An antibody Fv against a cyanobacterial DUF4351 protein

The target was a DUF4351 domain-containing protein from Cyanophyceae, or possibly one domain of it. Its site lay on helices and mixed hydrophobic side chains with basic and acidic ones.

Target sequence: MSRKDIEVTRRLNSEKEPQAIRDAKEIEARSLILKLLNRRLGNIPDVLLSQIQALSLEQLEAVGEALLDFSTLADLERWLQGQVRG

Starting heavy and light variable domains: VH: QVQLVQSGAEVKKPGSSVKVSCKASGGTSNLRAASWVRQAPGQGLEWMGGINLIAGTTNYAQKFQGRVTITADESTSTAYMELSSLRSEDTAVYYCARGPGDNITLLRIWGQGTMVTVSS VL: DIQMTQSPSTLSASVGDRVTITCRASRDIFYFLAWYQQKPGKAPKLLIYLAVFLKSGVPSRFSGSGSGTEFTLTISSLQPDDFATYYCQQTDSNYPLTFGGGTKVEIK

Predicted complex (target, then binder):
């Protein structure tokens, strides 16, 4: 790897959010989303919990908006299925 | 995107009634729920009531109970708000807004507003 | 019914200022709070939902915080487009929907 390649890589990394920061944001968003879902829907079954734990930060933000529409666990299931297909 | 388009401005005499329409169009135009919020000149936002077509319920703020009727026509994706026995303090802009789901009322999409002026 | 108390009612600020608006709920509403922006002659526009999440397309200078009974909307560096009236609304429960009294942000 040349010196120019190292320098270009460092500049690109400094202009983008570090992966560690994105990972921390995902953990915080996931924790909040789970609290909100529990408050809205009650206990979340393990199969749905596993699907929520697989969501990206952007998907966690999207479910945050959508959960205001949820009345039942079936609504959550339907939403999660939509994320897999699309 | 879904849009809410309301009927035009109205001038009314005290004691009469007004009926404002709110048509959903664009995107998925399925009308699931609608809320009505009014704003008197220089004042804040005041919820009047709403209709939830999924739950089959209509709810009114206590202040307007007996004077307001909210209905919807699913075939035209249009909600209506009728306010009777109008008084000068009913002069306001009337907004329809679409909330999420049955009983959860984040007002994501708002109509442009309908000015209703009540004067003798 | 859940009463929402908003302060201040009017706020004078200059471009570049950090602006903070407070909203209190009469009972615990967890994170179920929305913030709206309204400009004269226009319908309100959703800014923040669930107390802390920005609606898509809202500038990152806006942020929300709080839970339970006390909530804050912050504009980190006020821009000319931000002179408007701001409303909080509880989204916790069934009807009636209730709003704060509003905070008008004016140019100093």
């Amino acid at each position: 790897m040349s010196r120019k390649d190292i320098e270009v890589t460092r500049r690109l990394n400094s202009e983008k959010e570090p992966q560690a920061i994105r990972d921390a944001k995902e953990i915080e968003a996931r924790s909040l989303i789970l609290k909100l879902l529990n408050r809205r829907l009650g206990n979340i079954p393990d199969v749905l919990l596993s699907q929520i734990q697989a969501l990206s930060l952007e998907q966690l933000e999207a479910v945050g908006e959508a959960l205001l529409d949820f009345s039942t666990l079936a609504d959550l299931e339907r939403w999660l299925q939509g994320q897999v297909r699309g | 995107q879904v849009q809410l388009v309301q009927s035009g401005a109205e001038v009314k005499k005290p004691g009469s009634s007004v009926k404002v329409s709110c048509k959903a169009s664009g995107g998925t135009s399925n009308l699931r729920a609608a809320s009505w919020v009014r704003q008197a000149p220089g004042q804040g936002l005041e919820w009047m009531g709403g209709i939830n077509l999924i739950a089959g319920t209509t709810n009114y703020a206590q202040k307007f109970q007996g004077r307001v009727t909210i209905t919807a026509d699913e075939s035209t994706s249009t909600a209506y708000m009728e306010l009777s026995s109008l008084r000068s303090e009913d002069t306001a802009v009337y907004y329809c807004a679409r909330g999420p789901g049955d009983n959860i009322t984040l007002l994501r999409i708002w109509g442009q507003g309908t000015m209703v002026t009540v004067s003798s | 019914d859940i009463q929402m108390t908003q302060s201040p009612s009017t706020l004078s600020a200059s471009v570049g200022d950090r602006v903070t608006i407070t909203c209190r709920a009469s009972r615990d509403i967890f994170y179920f709070l929305a913030w709206y922006q309204q400009k004269p002659g226009k319908a309100p526009k959703l800014l923040i939902y669930l107390a802390v999440f920005l609606k898509s397309g809202v500038p990152s200078r806006f942020s929300g915080s709080g839970s339970g009974t006390e909530f804050t909307l912050t504009i980190s560096s006020l821009q000319p487009d931000d002179f408007a009236t701001y409303y909080c609304q509880q989204t916790d429960s069934n009807y009636p929907l209730t709003f704060g009294g509003g905070t008008k942000v004016e140019i100093k």

All structures and binding outcomes here were computed, and none was measured. Numbering runs sequentially along each chain, not by an antibody scheme. Residues marked heavy or light belong to the binder, and all others to the target. Each candidate was built from and compared with the incumbent, the best design so far.

The first candidate combined light Phe30 to Lys with light Tyr31 to Trp. In CDR-L1, the phenylalanine had lain against the target's Lys35, Leu36 and Arg39, and the tyrosine against Leu32 and Leu36. The pair scored far below the incumbent. No reliable pose emerged, but a lysine beside two basic residues may have been repelled, or the tryptophan may have been too bulky.

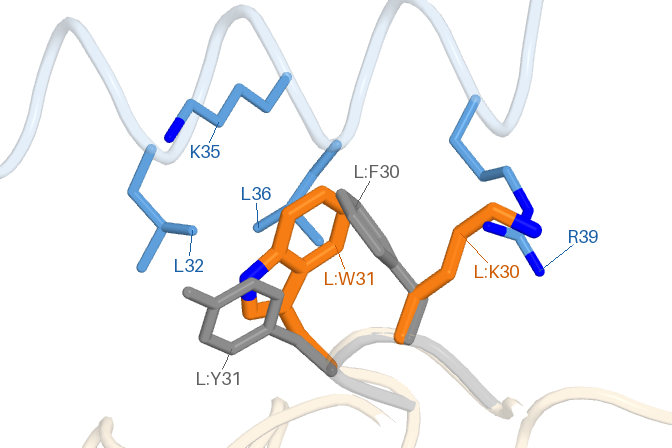
Light Phe30 to Lys and Tyr31 to Trp, overlaid on the earlier pose near target Leu32, Lys35, Leu36 and Arg39, with old side chains gray, new ones orange and target residues blue. Throughout, dashed lines are the polar contacts of just the one model drawn; the discussion ignores those that don't recur across predictions.

Light Tyr49 to Asn came with light Phe53 to Thr. The framework tyrosine had hydrogen-bonded to the backbone of target Glu61 and contacted Gly64, Glu65 and Leu68, while the CDR-L2 phenylalanine covered Leu32, Ile33 and Glu61. This candidate scored about level, and the incumbent stayed. The asparagine bonded to the Gly64 backbone, and the threonine only grazed Leu32. A shift in pose gave heavy Ile104 and Thr105 hydrogen bonds to Asp69, perhaps offsetting the lost aromatic packing.

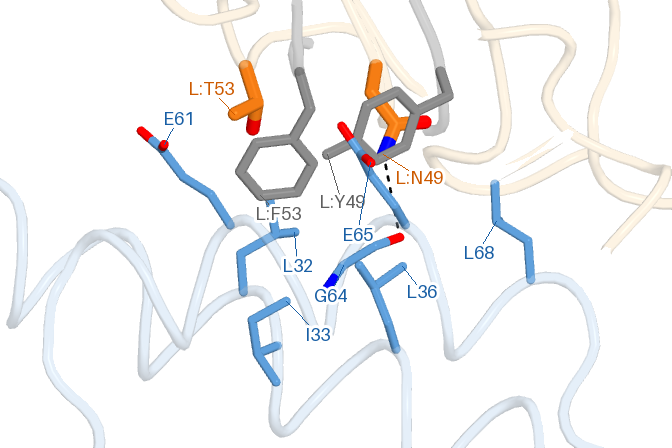
Light Tyr49 to Asn and Phe53 to Thr, with target Leu32, Ile33, Glu61 and Gly64.

Light Phe30 to Leu and light Tyr49 to Arg replaced the rings that met target Lys35, Leu36 and Arg39 on one side and Glu61, Gly64, Glu65 and Leu68 on the other. Together they were predicted to weaken binding. The pose was uncertain, and neither substitution could be blamed alone.

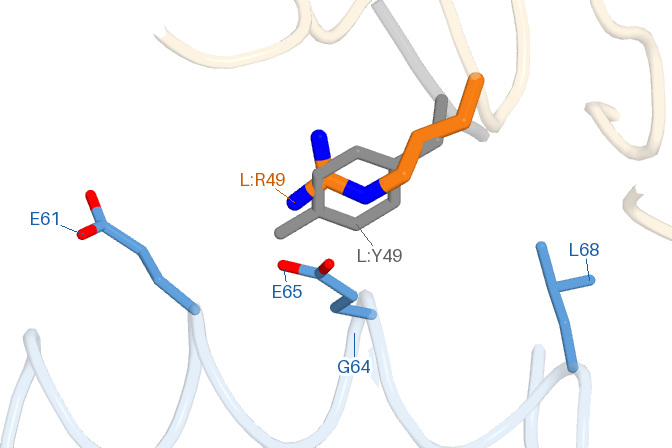
Light Tyr49 to Arg, with target Glu61, Gly64, Glu65 and Leu68.

Heavy Leu106 to Met altered a CDR-H3 residue resting on target Leu68. It was computed to be neutral and was not kept. Methionine made the same contact, suggesting that either flexible or branched hydrophobic side chains could serve here.

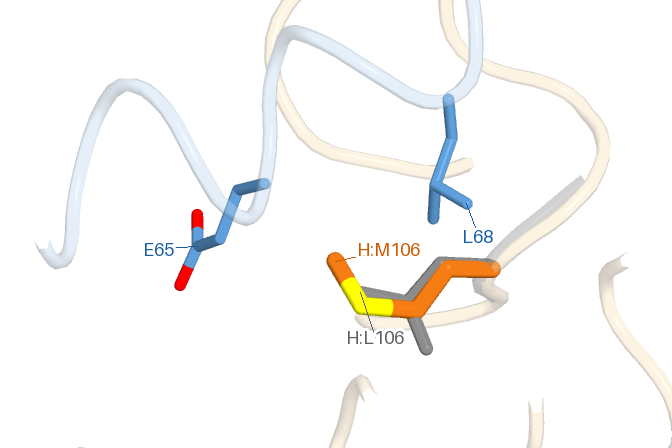
Heavy Leu106 to Met near target Glu65 and Leu68, with the old binder overlaid on the new pose.

Heavy Leu106 to Lys was paired with light Tyr49 to Phe. Both old residues touched target Leu68, and the tyrosine also bonded to the Glu61 backbone. The candidate scored below the incumbent and had no dependable pose. A charge against Leu68 or the missing hydroxyl could have been responsible.

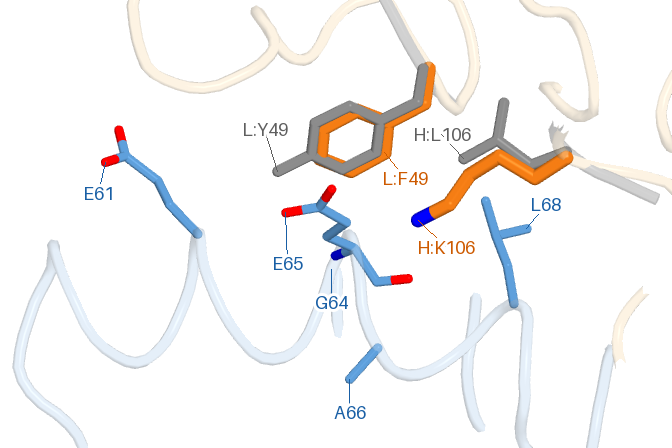
Heavy Leu106 to Lys and light Tyr49 to Phe, overlaid on the earlier pose near target Glu61, Glu65 and Leu68.

Heavy Thr58 to Ala, in CDR-H2, and heavy Ile104 to Phe, in CDR-H3, changed residues with no stable target contact. Predicted binding was essentially unchanged, so the incumbent remained. Neither new side chain engaged the target, which probably explained the indifference.

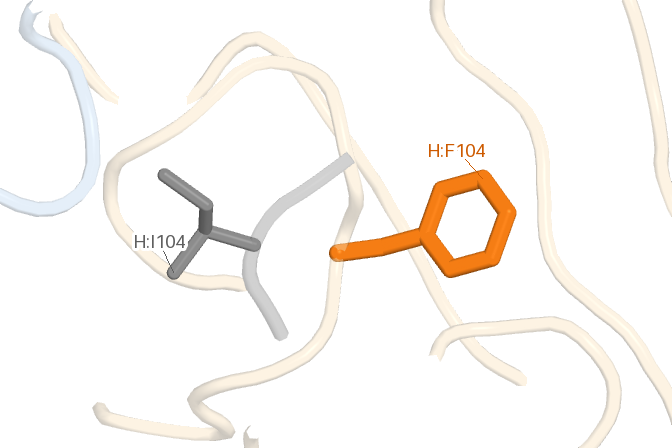
Heavy Ile104 to Phe, with the old binder overlaid on the new pose and no target residue near enough to draw.

Light Phe30 to Trp, on its own, enlarged the ring lying across target Lys35, Leu36 and Arg39. The substitution was computed to be unfavorable. The model found no trustworthy pose, but aromatic character alone seemed insufficient, and the fit may have depended on phenylalanine's size and shape.

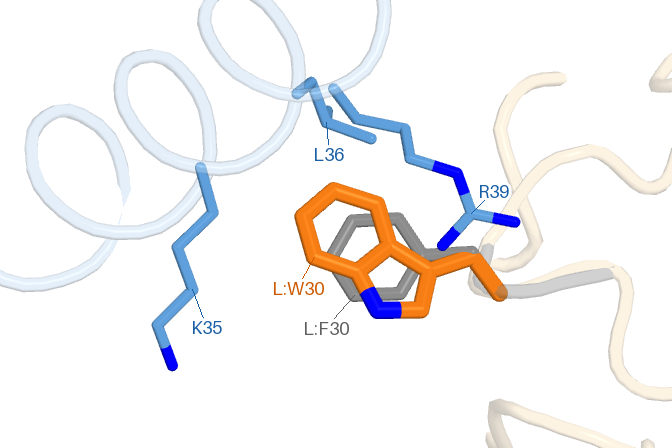
Light Phe30 to Trp, overlaid on the earlier pose near target Lys35, Leu36 and Arg39.

Light Phe53 to Trp arrived with light Lys55 to Ser. The phenylalanine had covered target Leu32, Ile33 and Glu61, whereas the lysine only brushed Glu65. This candidate scored far above the incumbent and replaced it. Tryptophan kept those contacts and reached Ala29 and Leu60 too, while serine made no lasting contact. The pose shifted, trading the bond between heavy Gly101 and Asp69 for bonds from heavy Ile104 and Thr105. A similar shift had earlier brought no net gain, so broader hydrophobic coverage was a plausible reason, though the two substitutions were not separated.

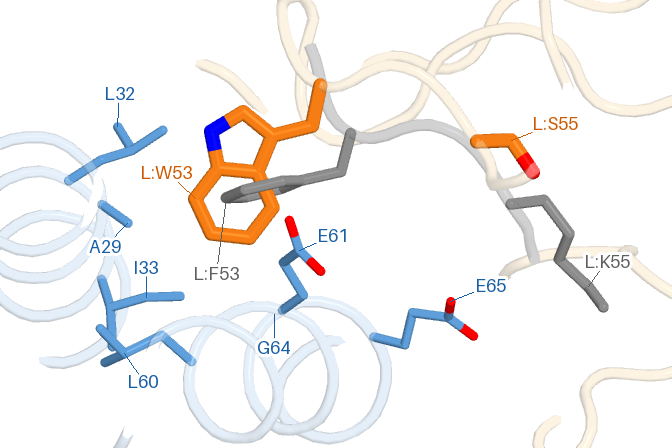
Light Phe53 to Trp and Lys55 to Ser, with target Ala29, Leu32, Ile33, Leu60, Glu61 and Glu65.

Light Phe32 to Ser removed a CDR-L1 ring that contacted target Leu36, Arg39, Arg40, Leu67 and Leu68. The change was predicted to strengthen binding and was carried forward. Serine only skimmed Leu36, Arg40 and Leu68; light Leu50 regained Leu68, and light Tyr31 lost Leu36. The contacts did not readily explain the gain, although the ring may have been crowding the interface.

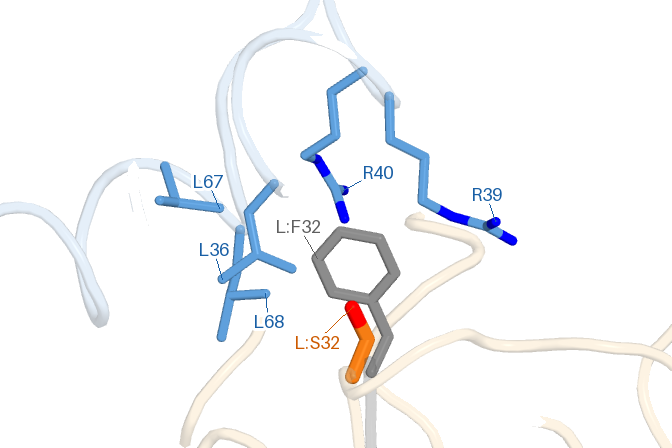
Light Phe32 to Ser, with target Leu36, Arg39, Arg40, Leu67 and Leu68.

Light Arg27 to Pro was combined with light Leu50 to Ala. The arginine had sat near the like charge of target Arg39, and the CDR-L2 leucine against Leu36, Gly64 and Leu68. The result was computed to be strongly unfavorable, with no settled pose. Any relief of repulsion may have been outweighed by lost hydrophobic packing or by proline constraining CDR-L1.

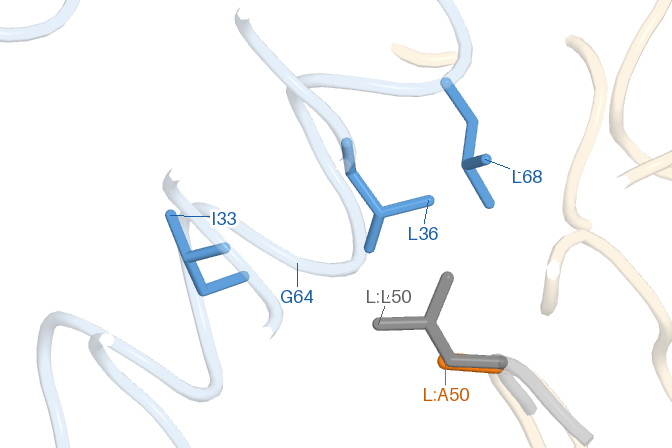
Light Leu50 to Ala, overlaid on the earlier pose near target Leu36, Gly64 and Leu68.

Light Tyr49 to Ala cut back the residue that bonded to the target's Glu61 backbone and lay over Gly64 and Glu65. It scored below the incumbent. Alanine made no steady contact, and heavy Leu106 lost Leu68, although light Trp53 picked up Gly64. Since asparagine had been tolerated in an earlier pair, a hydrogen bond to this helix may have mattered more than the ring.

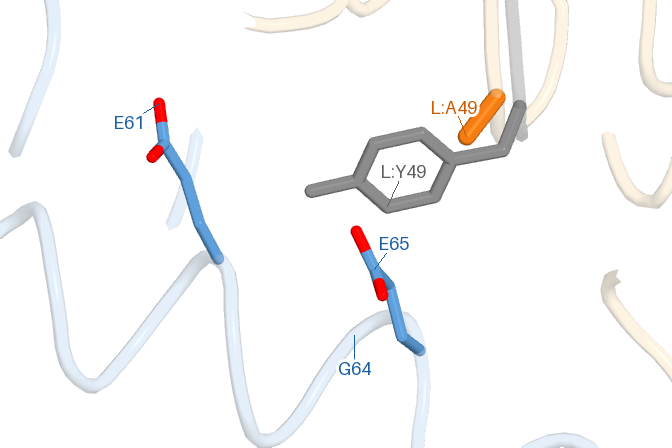
Light Tyr49 to Ala, with target Glu61, Gly64 and Glu65.

Heavy Pro100 to Glu accompanied light Ser93 to Lys. The CDR-H3 proline had rested on target Glu65, and the CDR-L3 serine had no consistent contact. The pair was computed to be favorable and became the incumbent. Heavy Glu100 hydrogen-bonded to Glu65 through its backbone, while light Lys93 stayed unengaged; light Phe30 also gained Leu32. Replacing proline frees a backbone NH, which may have helped despite the neighboring negative charges, but neither substitution was tested alone.

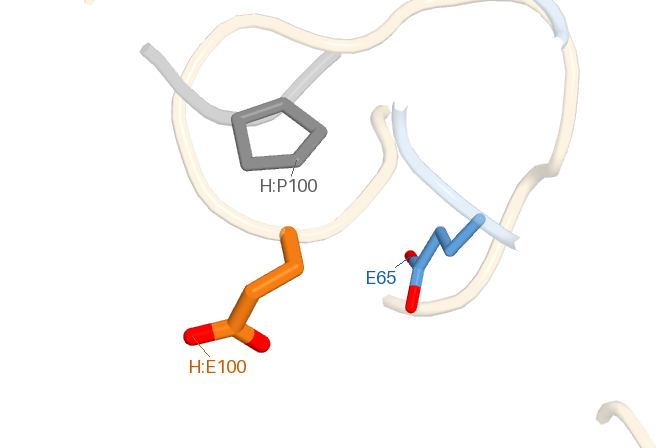
Heavy Pro100 to Glu, with target Glu65.

Light Trp53 to Glu replaced the ring spanning target Ala29, Leu32, Ile33, Leu60 and Glu61. Binding was predicted to weaken sharply, and no convincing pose remained. A carboxylate was probably ill suited to a hydrophobic patch bordered by another glutamate.

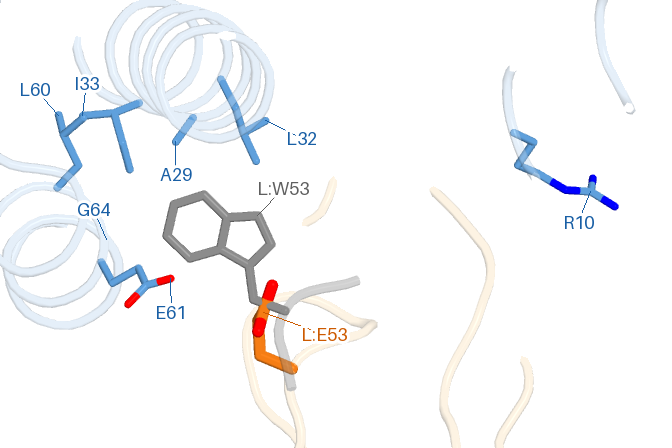
Light Trp53 to Glu, with target Ala29, Leu32, Ile33, Leu60 and Glu61.

Heavy Thr105 to His was made with heavy Leu106 to Lys. The threonine had packed against target Leu68 and hydrogen-bonded to its backbone and to Asp69, while the leucine touched Glu65 and Leu68. The candidate scored far below the incumbent. Its pose was unresolved, but histidine may have disrupted the compact hydrogen-bond network, and lysine again put a charge beside Leu68.

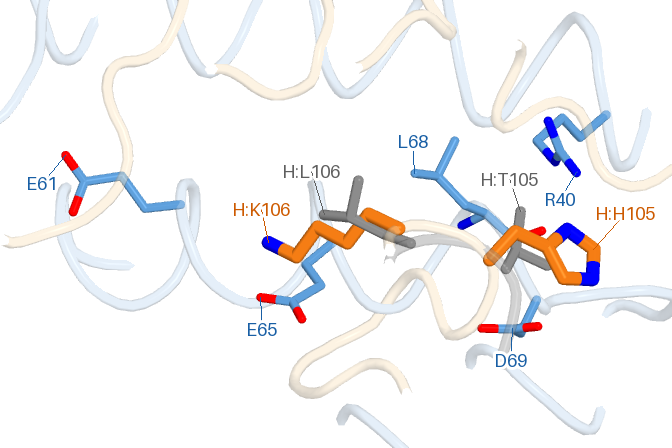
Heavy Thr105 to His and Leu106 to Lys, overlaid on the earlier pose near target Glu65, Leu68 and Asp69.

Light Ser32 to Phe and light Trp53 to Phe restored two starting residues. The serine had lightly touched target Leu36, Arg40 and Leu68, and the tryptophan had covered the patch from Ala29 to Leu60 and Glu61. The reversal was predicted to weaken binding. Light Phe32 packed on the serine's three neighbors, but light Phe53 fell short of Leu60. The pose moved, costing heavy Ile104 and Thr105 their backbone bonds to Asp69. This agreed with the earlier gains without apportioning them.

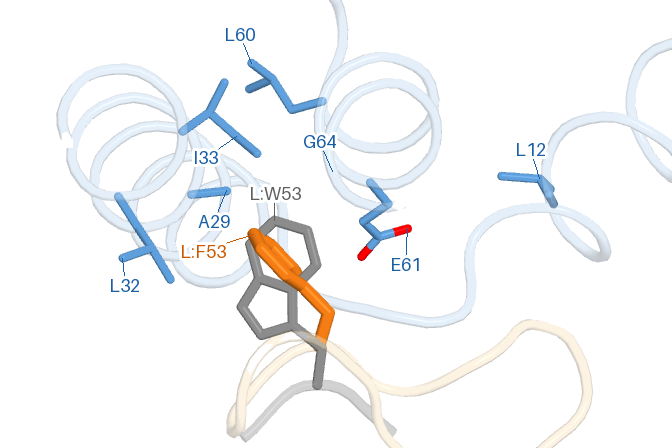
Light Trp53 to Phe, with target Ala29, Leu32, Ile33, Leu60 and Glu61.

Light Asp28 to Glu was paired with light Thr91 to Trp. Their backbones had bonded to target Arg39 and Arg40, respectively, and the CDR-L3 threonine also touched Leu68. The candidate was computed to be highly unfavorable and yielded no reliable pose. Tryptophan may have overfilled the space by Leu68, though the longer acid could also have contributed.

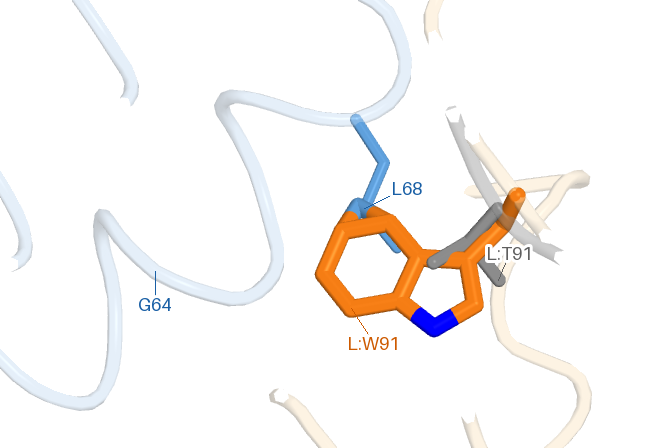
Light Thr91 to Trp, with target Gly64 and Leu68.

The best design carried heavy Pro100 to Glu and light Phe32 to Ser, Phe53 to Trp, Lys55 to Ser and Ser93 to Lys. It scored far above the start, with a confidently predicted interface.

Final sequences: VH: QVQLVQSGAEVKKPGSSVKVSCKASGGTSNLRAASWVRQAPGQGLEWMGGINLIAGTTNYAQKFQGRVTITADESTSTAYMELSSLRSEDTAVYYCARGEGDNITLLRIWGQGTMVTVSS VL: DIQMTQSPSTLSASVGDRVTITCRASRDIFYSLAWYQQKPGKAPKLLIYLAVWLSSGVPSRFSGSGSGTEFTLTISSLQPDDFATYYCQQTDKNYPLTFGGGTKVEIK

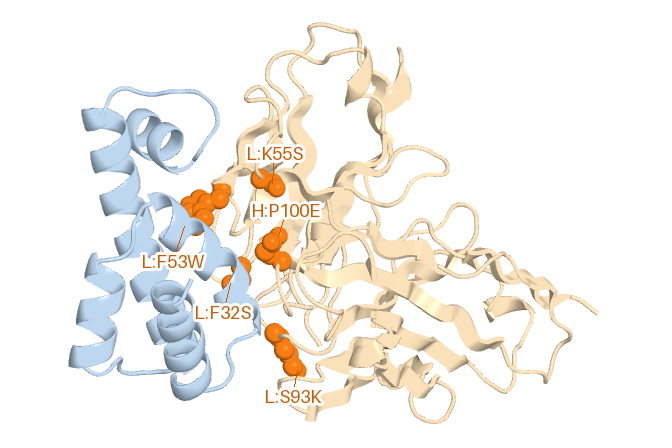
The final complex, with the target pale blue, the binder pale orange and side chains differing from the start as orange spheres.

Overall, the predictions favored a large aromatic at light 53 over target Ala29, Leu32, Ile33 and Leu60, phenylalanine at light 30, a small residue at light 32 and a hydrogen-bonding side chain at light 49. They supported keeping hydrophobic residues at light 50 and heavy 106, and threonines at light 91 and heavy 105 beside Leu68, although the losses there all came from paired substitutions. In the final model, light Asp92 formed a salt bridge with Arg39, heavy Arg108 formed one with Glu65, and CDR-H3 hydrogen-bonded to Glu65 and Asp69. The predictions argued against an acid at light 53, tryptophan at light 30, alanine at light 49 and, less certainly, charge or added bulk next to Leu68.